Biochemist: The site on this target, an ArsC family transcriptional regulator from Gammaproteobacteria, mixes small hydrophobic side chains and prolines with amides and charged groups. How does a minibinder cover the greasy parts while satisfying polar groups that would otherwise bond to water?

The target sequence is: MLTVYGIANCDTIKKTKKWLESNSIDFTFHDYKKLGCDAALAAQFVNQFPPDKLINKRGTTWRKLSEEEQQNLDPKSALALIQRETSIIKRPIIHSGDQWLIGYDEGALARLNNP

The 94-residue starting binder is: SRPPPGTPAGRRQERREREERREERKAARTLRAFQRIVGLLDRMEALMKQGRKQAAERVARELARNLERAVRQGLMTPAGMAAFLKEARRILAQ

This is the structural model for those sequences.
């Protein structure tokens, strides 16, 4: 089963869903606005992606963080941050079997569906 | 509505549900490993603030053992372990 994590009203998420639908790939959508990102899910993300890859540093949510939080980003602080501020998680995250992807990449999506 | 138990469709649904529970259990084990590791880092930092560096170094060795175990168990990647070890070294360098 393939799961797409993100926010429904995000252009990149809409693009991801459209690509999967166009390729007849079944998926579940985990909407952070409805389901959040609990500690167990956050631990999976932090385990799979280093903080610099996982955290969106280009948006207003990042800019609102204290200087200390920005300068001390590590696995512990990332774990807490993404549970509290799901909007800061880079989108999409895609999980299928043992494979994890982050960011929209049609080549990676194609290889995931057809390894 | 769920397919009836004992049918081919019902067996497929039951396999999917078992896989989901297995993934949930692995996620829970991963979280517990992370929580233990974070707790050891917090203990190291508290000991350093007390001036108890030798005690903090003993906790750091316990941390390393827990990280190695988590990697062997498939609950943590080697990169995740490296990041936690880097943080431990930063704490001991205070």
């Amino acid at each position: 089963m393939l799961t797409v994590y993100g926010i429904a009203n995000c252009d990149t998420i809409k693009k991801t869903k459209k690509w999967l639908e166009s390729n007849s790939i079944d998926f579940t959508f985990h909407d952070y606005k409805k389901l959040g990102c609990d500690a167990a899910l956050a631990a999976q993300f932090v385990n799979q992606f280093p903080p610099d890859k996982l955290i969106n540093k280009r948006g207003t949510t990042w800019r609102k963080l204290s200087e200390e939080e920005q300068q001390n980003l590590d696995p512990k602080s990332a774990l807490a941050l993404i549970q509290r501020e799901t909007s800061i998680i880079k989108r999409p995250i895609i999980h299928s079997g043992d494979q994890w992807l982050i960011g929209y990449d049609e080549g990676a999506l194609a290889r995931l569906n057809n390894p | 509505s769920r397919p009836p138990p004992g049918t081919p469709a019902g067996r497929r649904q039951e396999r999917r549900e078992r896989e989901e529970r297995r993934e949930e259990r692995k996620a829970a084990r991963t979280l517990r490993a992370f929580q233990r590791i974070v707790g050891l880092l917090d203990r190291m930092e508290a000991l350093m603030k007390q001036g108890r560096k030798q005690a903090a170094e003993r906790v750091a060795r316990e941390l390393a053992r827990n990280l190695e175990r988590a990697v062997r168990q498939g609950l943590m990647t080697p990169a995740g372990m490296a990041a936690f070890l880097k943080e431990a070294r930063r704490i001991l360098a205070q």

Structural biologist: We can compare candidates with the parent, meaning the best design so far. All the structures and effects here come from computation, with nothing measured experimentally. In the starting model, binder helix 1 lies across the target helix running from A39 to N47 and reaches target K76. A binder loop hydrogen-bonds to target N47, and binder helix 3 rests against target P75.

Biochemist: What does G80V do in the binder's helix 3?

Structural biologist: It is predicted to improve binding greatly. Glycine makes no lasting contact with the target, whereas valine sits against target N47. Elsewhere, binder F84 gains contact with target K76, while binder T30 loses its contact with target A43 and its hydrogen bond to target Q44. Valine probably fills space that glycine leaves empty, and replacing a flexible glycine may also steady the helix. This candidate becomes the parent.

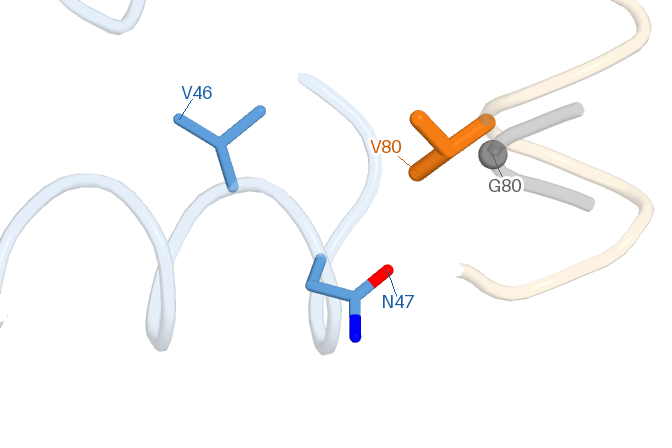
G80V beside target V46 and N47, with the old side chain in gray, the new one in orange and target residues in blue. These views use one predicted model apiece and draw its polar contacts as dashes; a bond that most other predictions lack is treated as absent in the text.

Biochemist: And A27Q, in helix 1?

Structural biologist: That is predicted to be neutral. Alanine only grazes target Q44, and the longer glutamine makes fuller contact with it. Any gain may be offset by the cost of holding a flexible side chain still. The parent keeps A27.

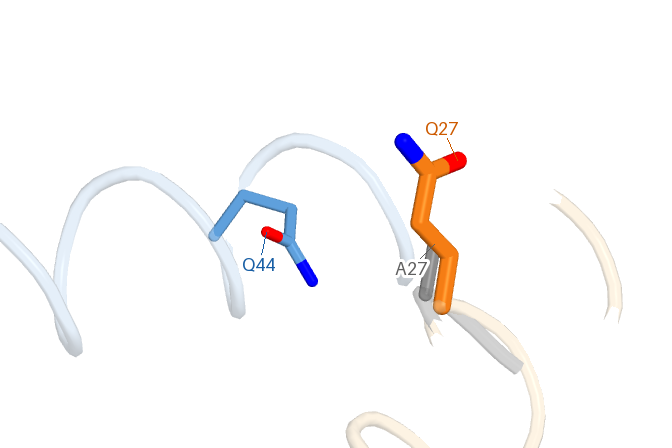
A27Q in the binder, shown with target Q44.

Biochemist: V38L adds a carbon to a helix 1 side chain. How does it fare?

Structural biologist: Predicted binding is about the same. Valine and leucine both lean on target K76, whose long hydrocarbon stem can accept a nonpolar neighbour. Leucine finds no new partner, and binder F34 loses contact with target L79. V38 stays.

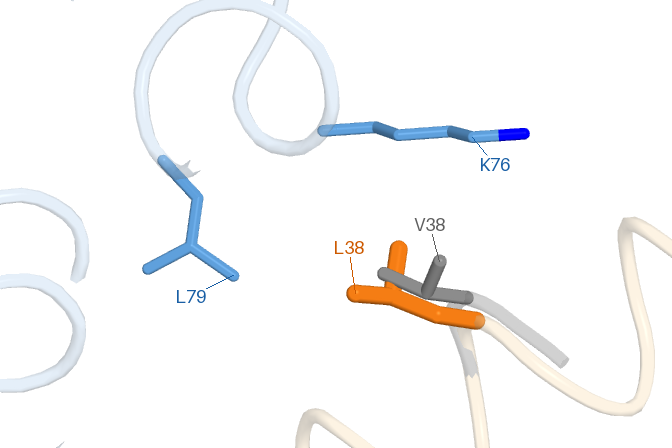
V38L with target K76 and L79.

Biochemist: What about D42W, a turn further along?

Structural biologist: It is predicted to impair binding. Aspartate forms a salt bridge with target K76, while tryptophan hardly reaches that lysine. Binder L41 and E87 pick up contacts with it, E87 through a salt bridge, but these do not compensate. I infer that a negative charge suits position 42 better than a large neutral ring. The parent retains D42.

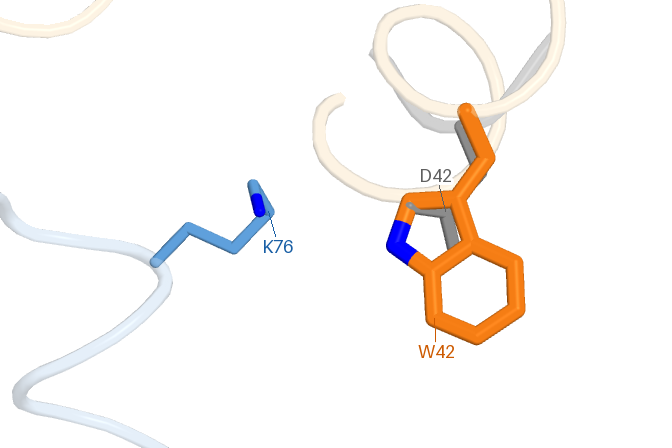
D42W alongside target K76.

Biochemist: E23Q removes a charge from helix 1. What follows?

Structural biologist: Essentially no change in predicted binding. Glutamate and glutamine alike only brush target H95 and G97, so this charge seems to matter little at the fringe of the interface. The mutation is not kept.

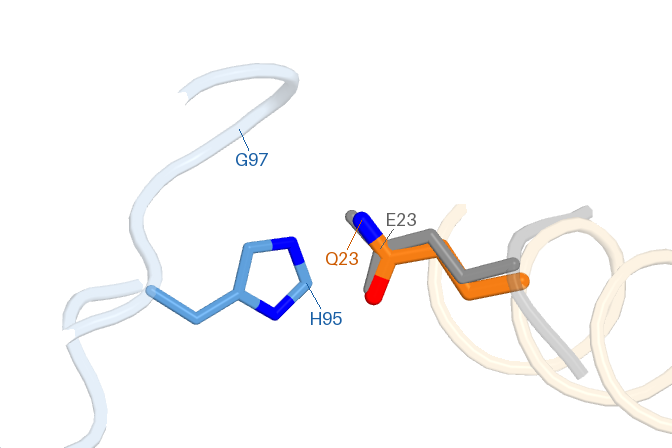
E23Q near target H95 and G97.

Biochemist: How does E87T, in helix 3, compare?

Structural biologist: This mutation is predicted to be beneficial. Glutamate puts a negative charge close to target D74, which is also negative. The shorter, uncharged threonine touches that aspartate and hydrogen-bonds to it. Binder R90 also gains a salt bridge to target D74 and contact with target N72, and binder L41 meets target K76. Exchanging repulsion for a hydrogen bond is a likely reason, though these other contacts may contribute. E87T joins G80V in the parent.

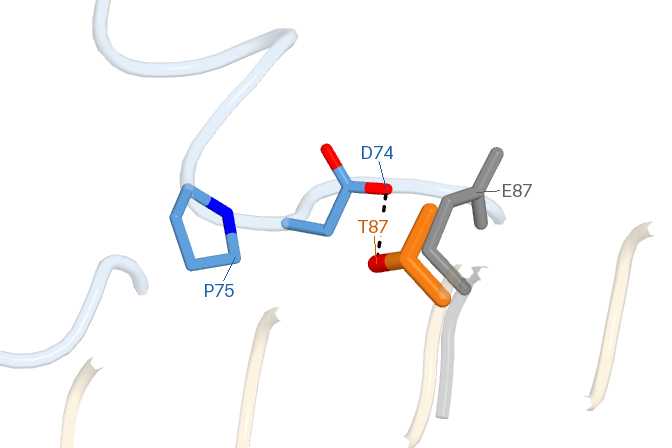
E87T with target D74 and P75.

Biochemist: F34N swaps an aromatic ring in helix 1 for a small amide. What happens?

Structural biologist: Binding is predicted to improve. Phenylalanine lies against target A43, V46, N47 and L79. Asparagine still touches target A43 and L79, and it hydrogen-bonds to target N47.

More distant contacts shift too. Binder E19 bonds to the backbone of target M1, binder K26 pairs with target D98, and binder T30 meets target Q44. Meanwhile, binder L31 leaves target A39, binder L41 leaves target K76, and the backbone of binder T77 gives up a hydrogen bond to target N47. A smaller, polar residue may let helix 1 settle more comfortably on the target. F34N is carried forward.

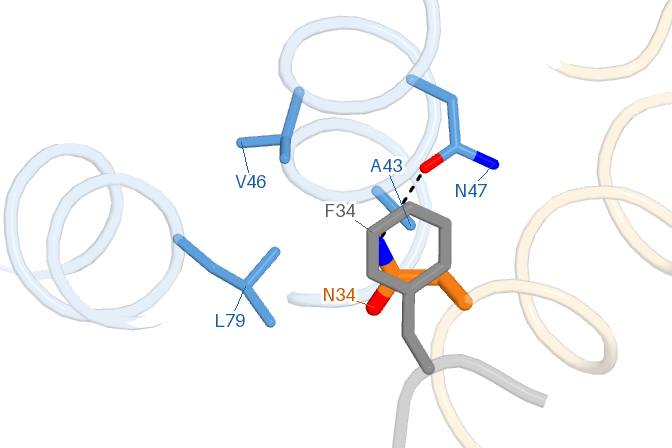
F34N among target A43, V46, N47 and L79.

Biochemist: What does M76L do in the binder's loop?

Structural biologist: It is predicted to be neutral. Leucine rests against target N47 just as methionine does, and the backbone of binder T30 gains a hydrogen bond to that same asparagine. Either hydrophobic side chain appears adequate, and the parent keeps M76.

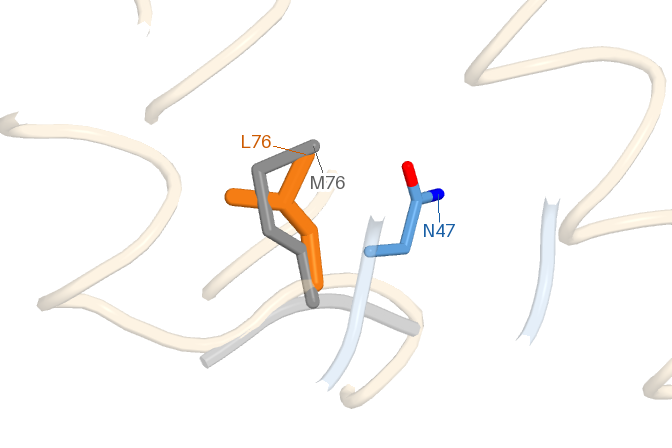
M76L next to target N47.

Biochemist: And K26N, back in helix 1?

Structural biologist: Predicted binding holds about level. Lysine forms a salt bridge with target D98, whereas asparagine has no persistent partner on the target. That ion pair may be worth little, as often happens when water can solvate both charges. K26 remains.

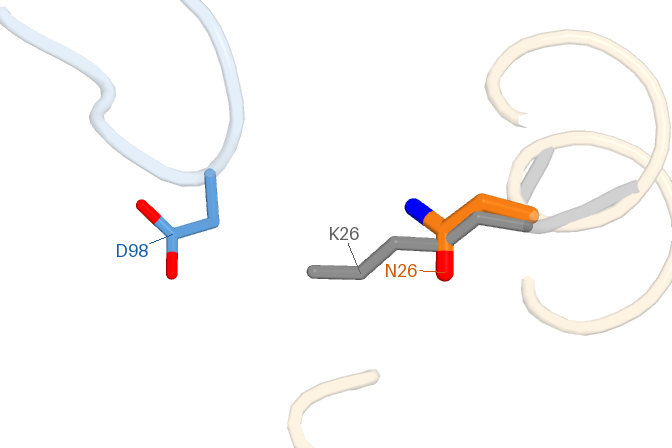
K26N shown with target D98.

Biochemist: What if the loop takes a polar residue, with M76T?

Structural biologist: That candidate is predicted to bind much like the parent. Threonine preserves methionine's contact with target N47 and adds a hydrogen bond to its backbone. However, binder T77 loses its bond to the backbone of target Q48, and binder V80 loses contact with target V46. Gains and losses may cancel, and the parent is unchanged.

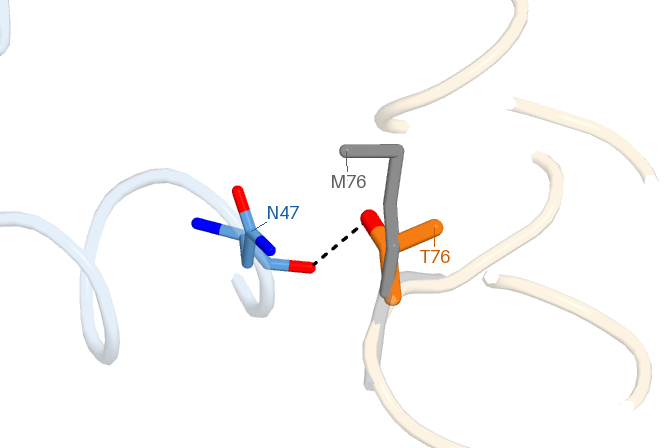
M76T beside target N47.

Biochemist: Next door, T77V replaces a hydroxyl with a methyl group. What is the effect?

Structural biologist: It is predicted to be neutral. Valine cannot make threonine's side-chain hydrogen bond to the backbone of target Q48, but it still touches that residue and keeps the backbone-to-backbone bond with target N47. Binder V80 loses contact with target Q48, while binder T30 and L31 reach target A43 and A39, respectively. The hydroxyl looks dispensable, though T77 stays.

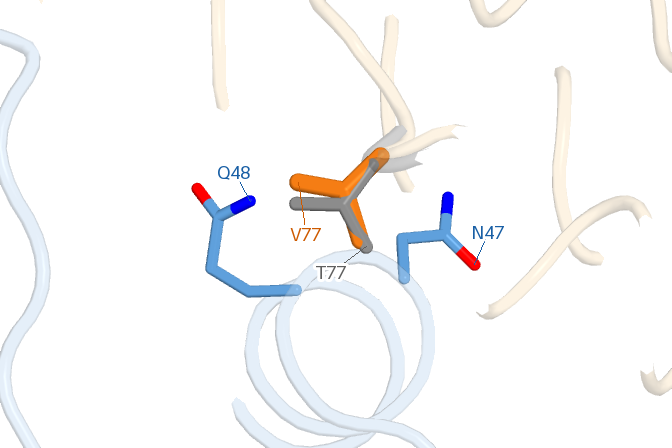
T77V with target N47 and Q48.

Biochemist: How about the same exchange in helix 1, T30V?

Structural biologist: Little changes in predicted binding. Threonine contacts target Q44 and N47, and valine keeps these while adding target A43. The side chains have similar branched shapes, which may count for more here than polarity. The parent keeps T30.

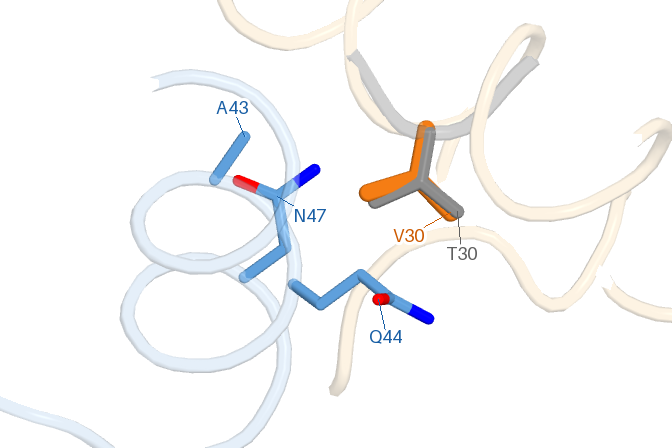
T30V against target A43, Q44 and N47.

Biochemist: What does shortening position 34 with N34S do?

Structural biologist: The mutation is predicted to be neutral. Serine lacks asparagine's hydrogen bond to target N47 and only skims target A43 and L79, while binder T30 gains contact with target A43 and binder L31 with target A39. So that hydrogen bond seems unnecessary, and the advantage of asparagine over phenylalanine may come mostly from removing the ring. N34 is retained.

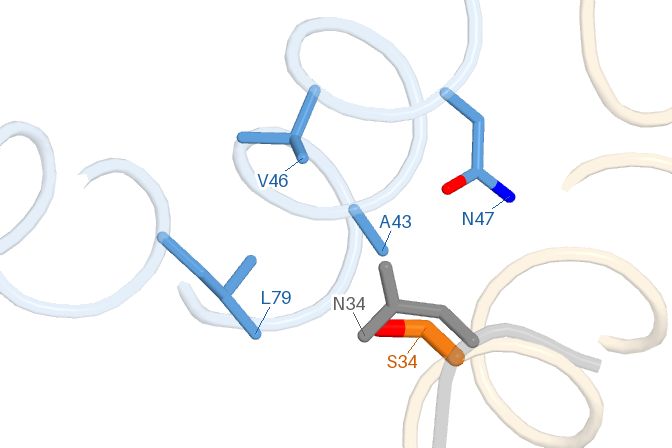
N34S with target A43, V46, N47 and L79.

Biochemist: And V38W, a turn along helix 1?

Structural biologist: It is predicted to be strongly deleterious. Tryptophan keeps valine's contact with target K76 and extends to target L79, but binder N34 loses its contacts with target A43 and L79. Binder T30 and L31 gain target A43 and A39 without rescuing the candidate. Serine at 34 manages with only faint contacts, so those losses hardly explain the size of the drop. Since leucine is tolerated at 38, I suspect the rigid indole is too bulky. V38 stays.

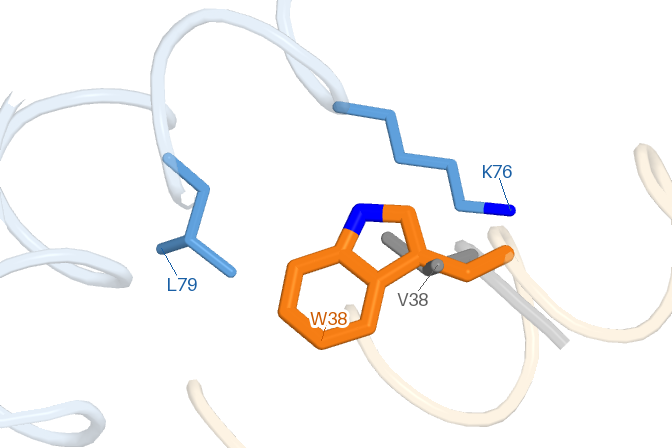
V38W beside target K76 and L79.

Biochemist: A79K adds a positive charge to helix 3. How does that go?

Structural biologist: Binding is predicted to stay about the same. Alanine and lysine both touch target P50, and the new charge finds no partner on the target. Binder L31 gains contact with target A39, to no evident benefit. The parent keeps A79.

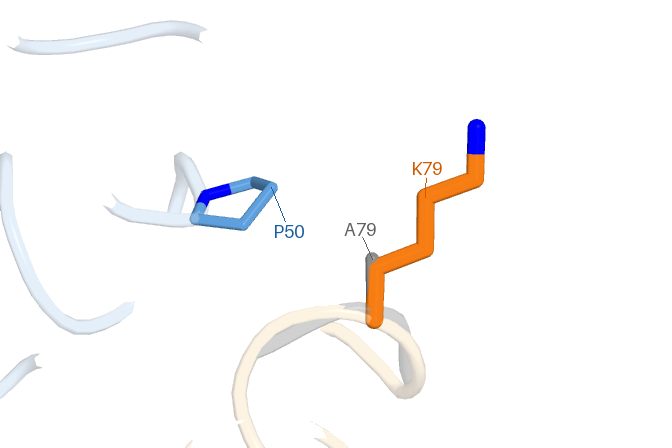
A79K next to target P50.

Biochemist: What about R90H, further along that helix?

Structural biologist: It too is predicted to be neutral. Arginine makes a salt bridge with target D74, and histidine has no sustained contact with the target. This suggests that the predicted benefit of E87T owes more to the change at position 87 itself than to the arginine pairing that accompanies it. R90 remains.

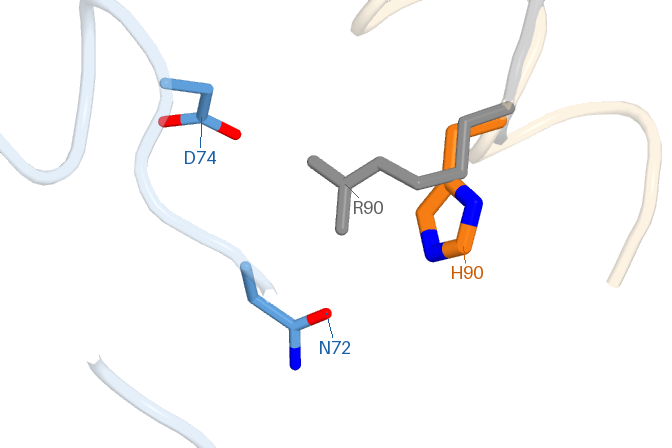
R90H with target N72 and D74.

Biochemist: How does N34Y, in helix 1, fare?

Structural biologist: It is predicted to impair binding severely. Like asparagine, tyrosine touches target A43 and L79 and hydrogen-bonds to target N47, and it also presses against target V46 and N47. Yet binder E19, K26 and T30 lose their respective contacts with target M1, D98 and Q44. Binder L31, L41 and T77 recover the interactions they have with phenylalanine at 34. An aromatic ring here apparently imposes a less favorable seating of the binder, even when it offers a hydrogen bond. The mutation is dropped.

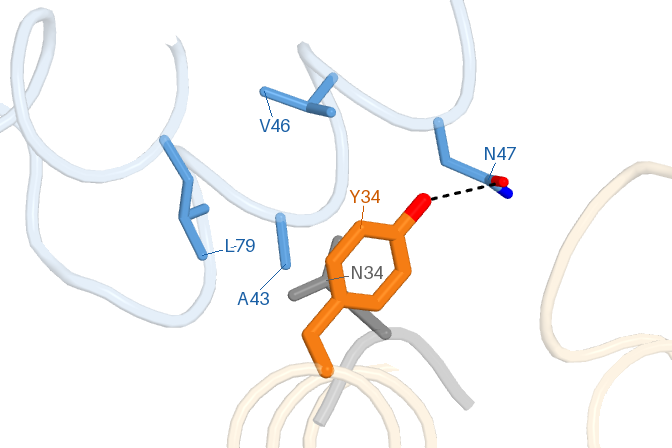
N34Y among target A43, V46, N47 and L79.

Biochemist: Which design comes out best overall?

Structural biologist: The one carrying G80V, E87T and F34N. It is predicted to bind far better than the start, and its interface is modelled with confidence.

Its sequence is: SRPPPGTPAGRRQERREREERREERKAARTLRANQRIVGLLDRMEALMKQGRKQAAERVARELARNLERAVRQGLMTPAVMAAFLKTARRILAQ

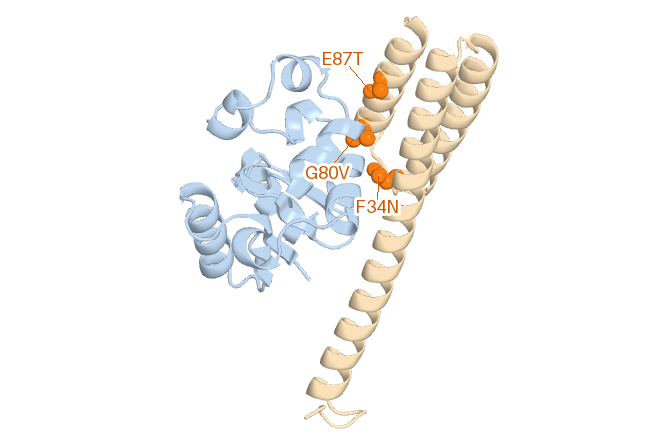
The whole final complex, with the target in pale blue, the binder in pale orange and the side chains that differ from the start as orange spheres.

Biochemist: So what does this target want from a binder?

Structural biologist: The predictions favor a close fit around target N47, which binder T30, N34, V80 and the loop from L75 to T77 all contact. At binder position 80 they strongly prefer valine to glycine, and in the final model its compact hydrophobic side chain lies along target V46 to P50. At binder position 34 they favor a small polar residue, either asparagine or serine.

Around target D74, P75 and K76, they favor compatible charges and moderate size. That means an uncharged hydrogen-bond donor such as threonine at binder position 87, aspartate at 42, and valine or leucine at 38. Binder A83 and F84 cover target P75, though no candidate tests them.

Binder positions 23, 26, 27, 30, 76, 77, 79 and 90 tolerate the individual mutations tried, so an added contact or a lost salt bridge need not change predicted binding. What the predictions disfavor in the binder is glycine at 80, an aromatic ring at 34, tryptophan at 38 or 42, and a negative charge facing target D74.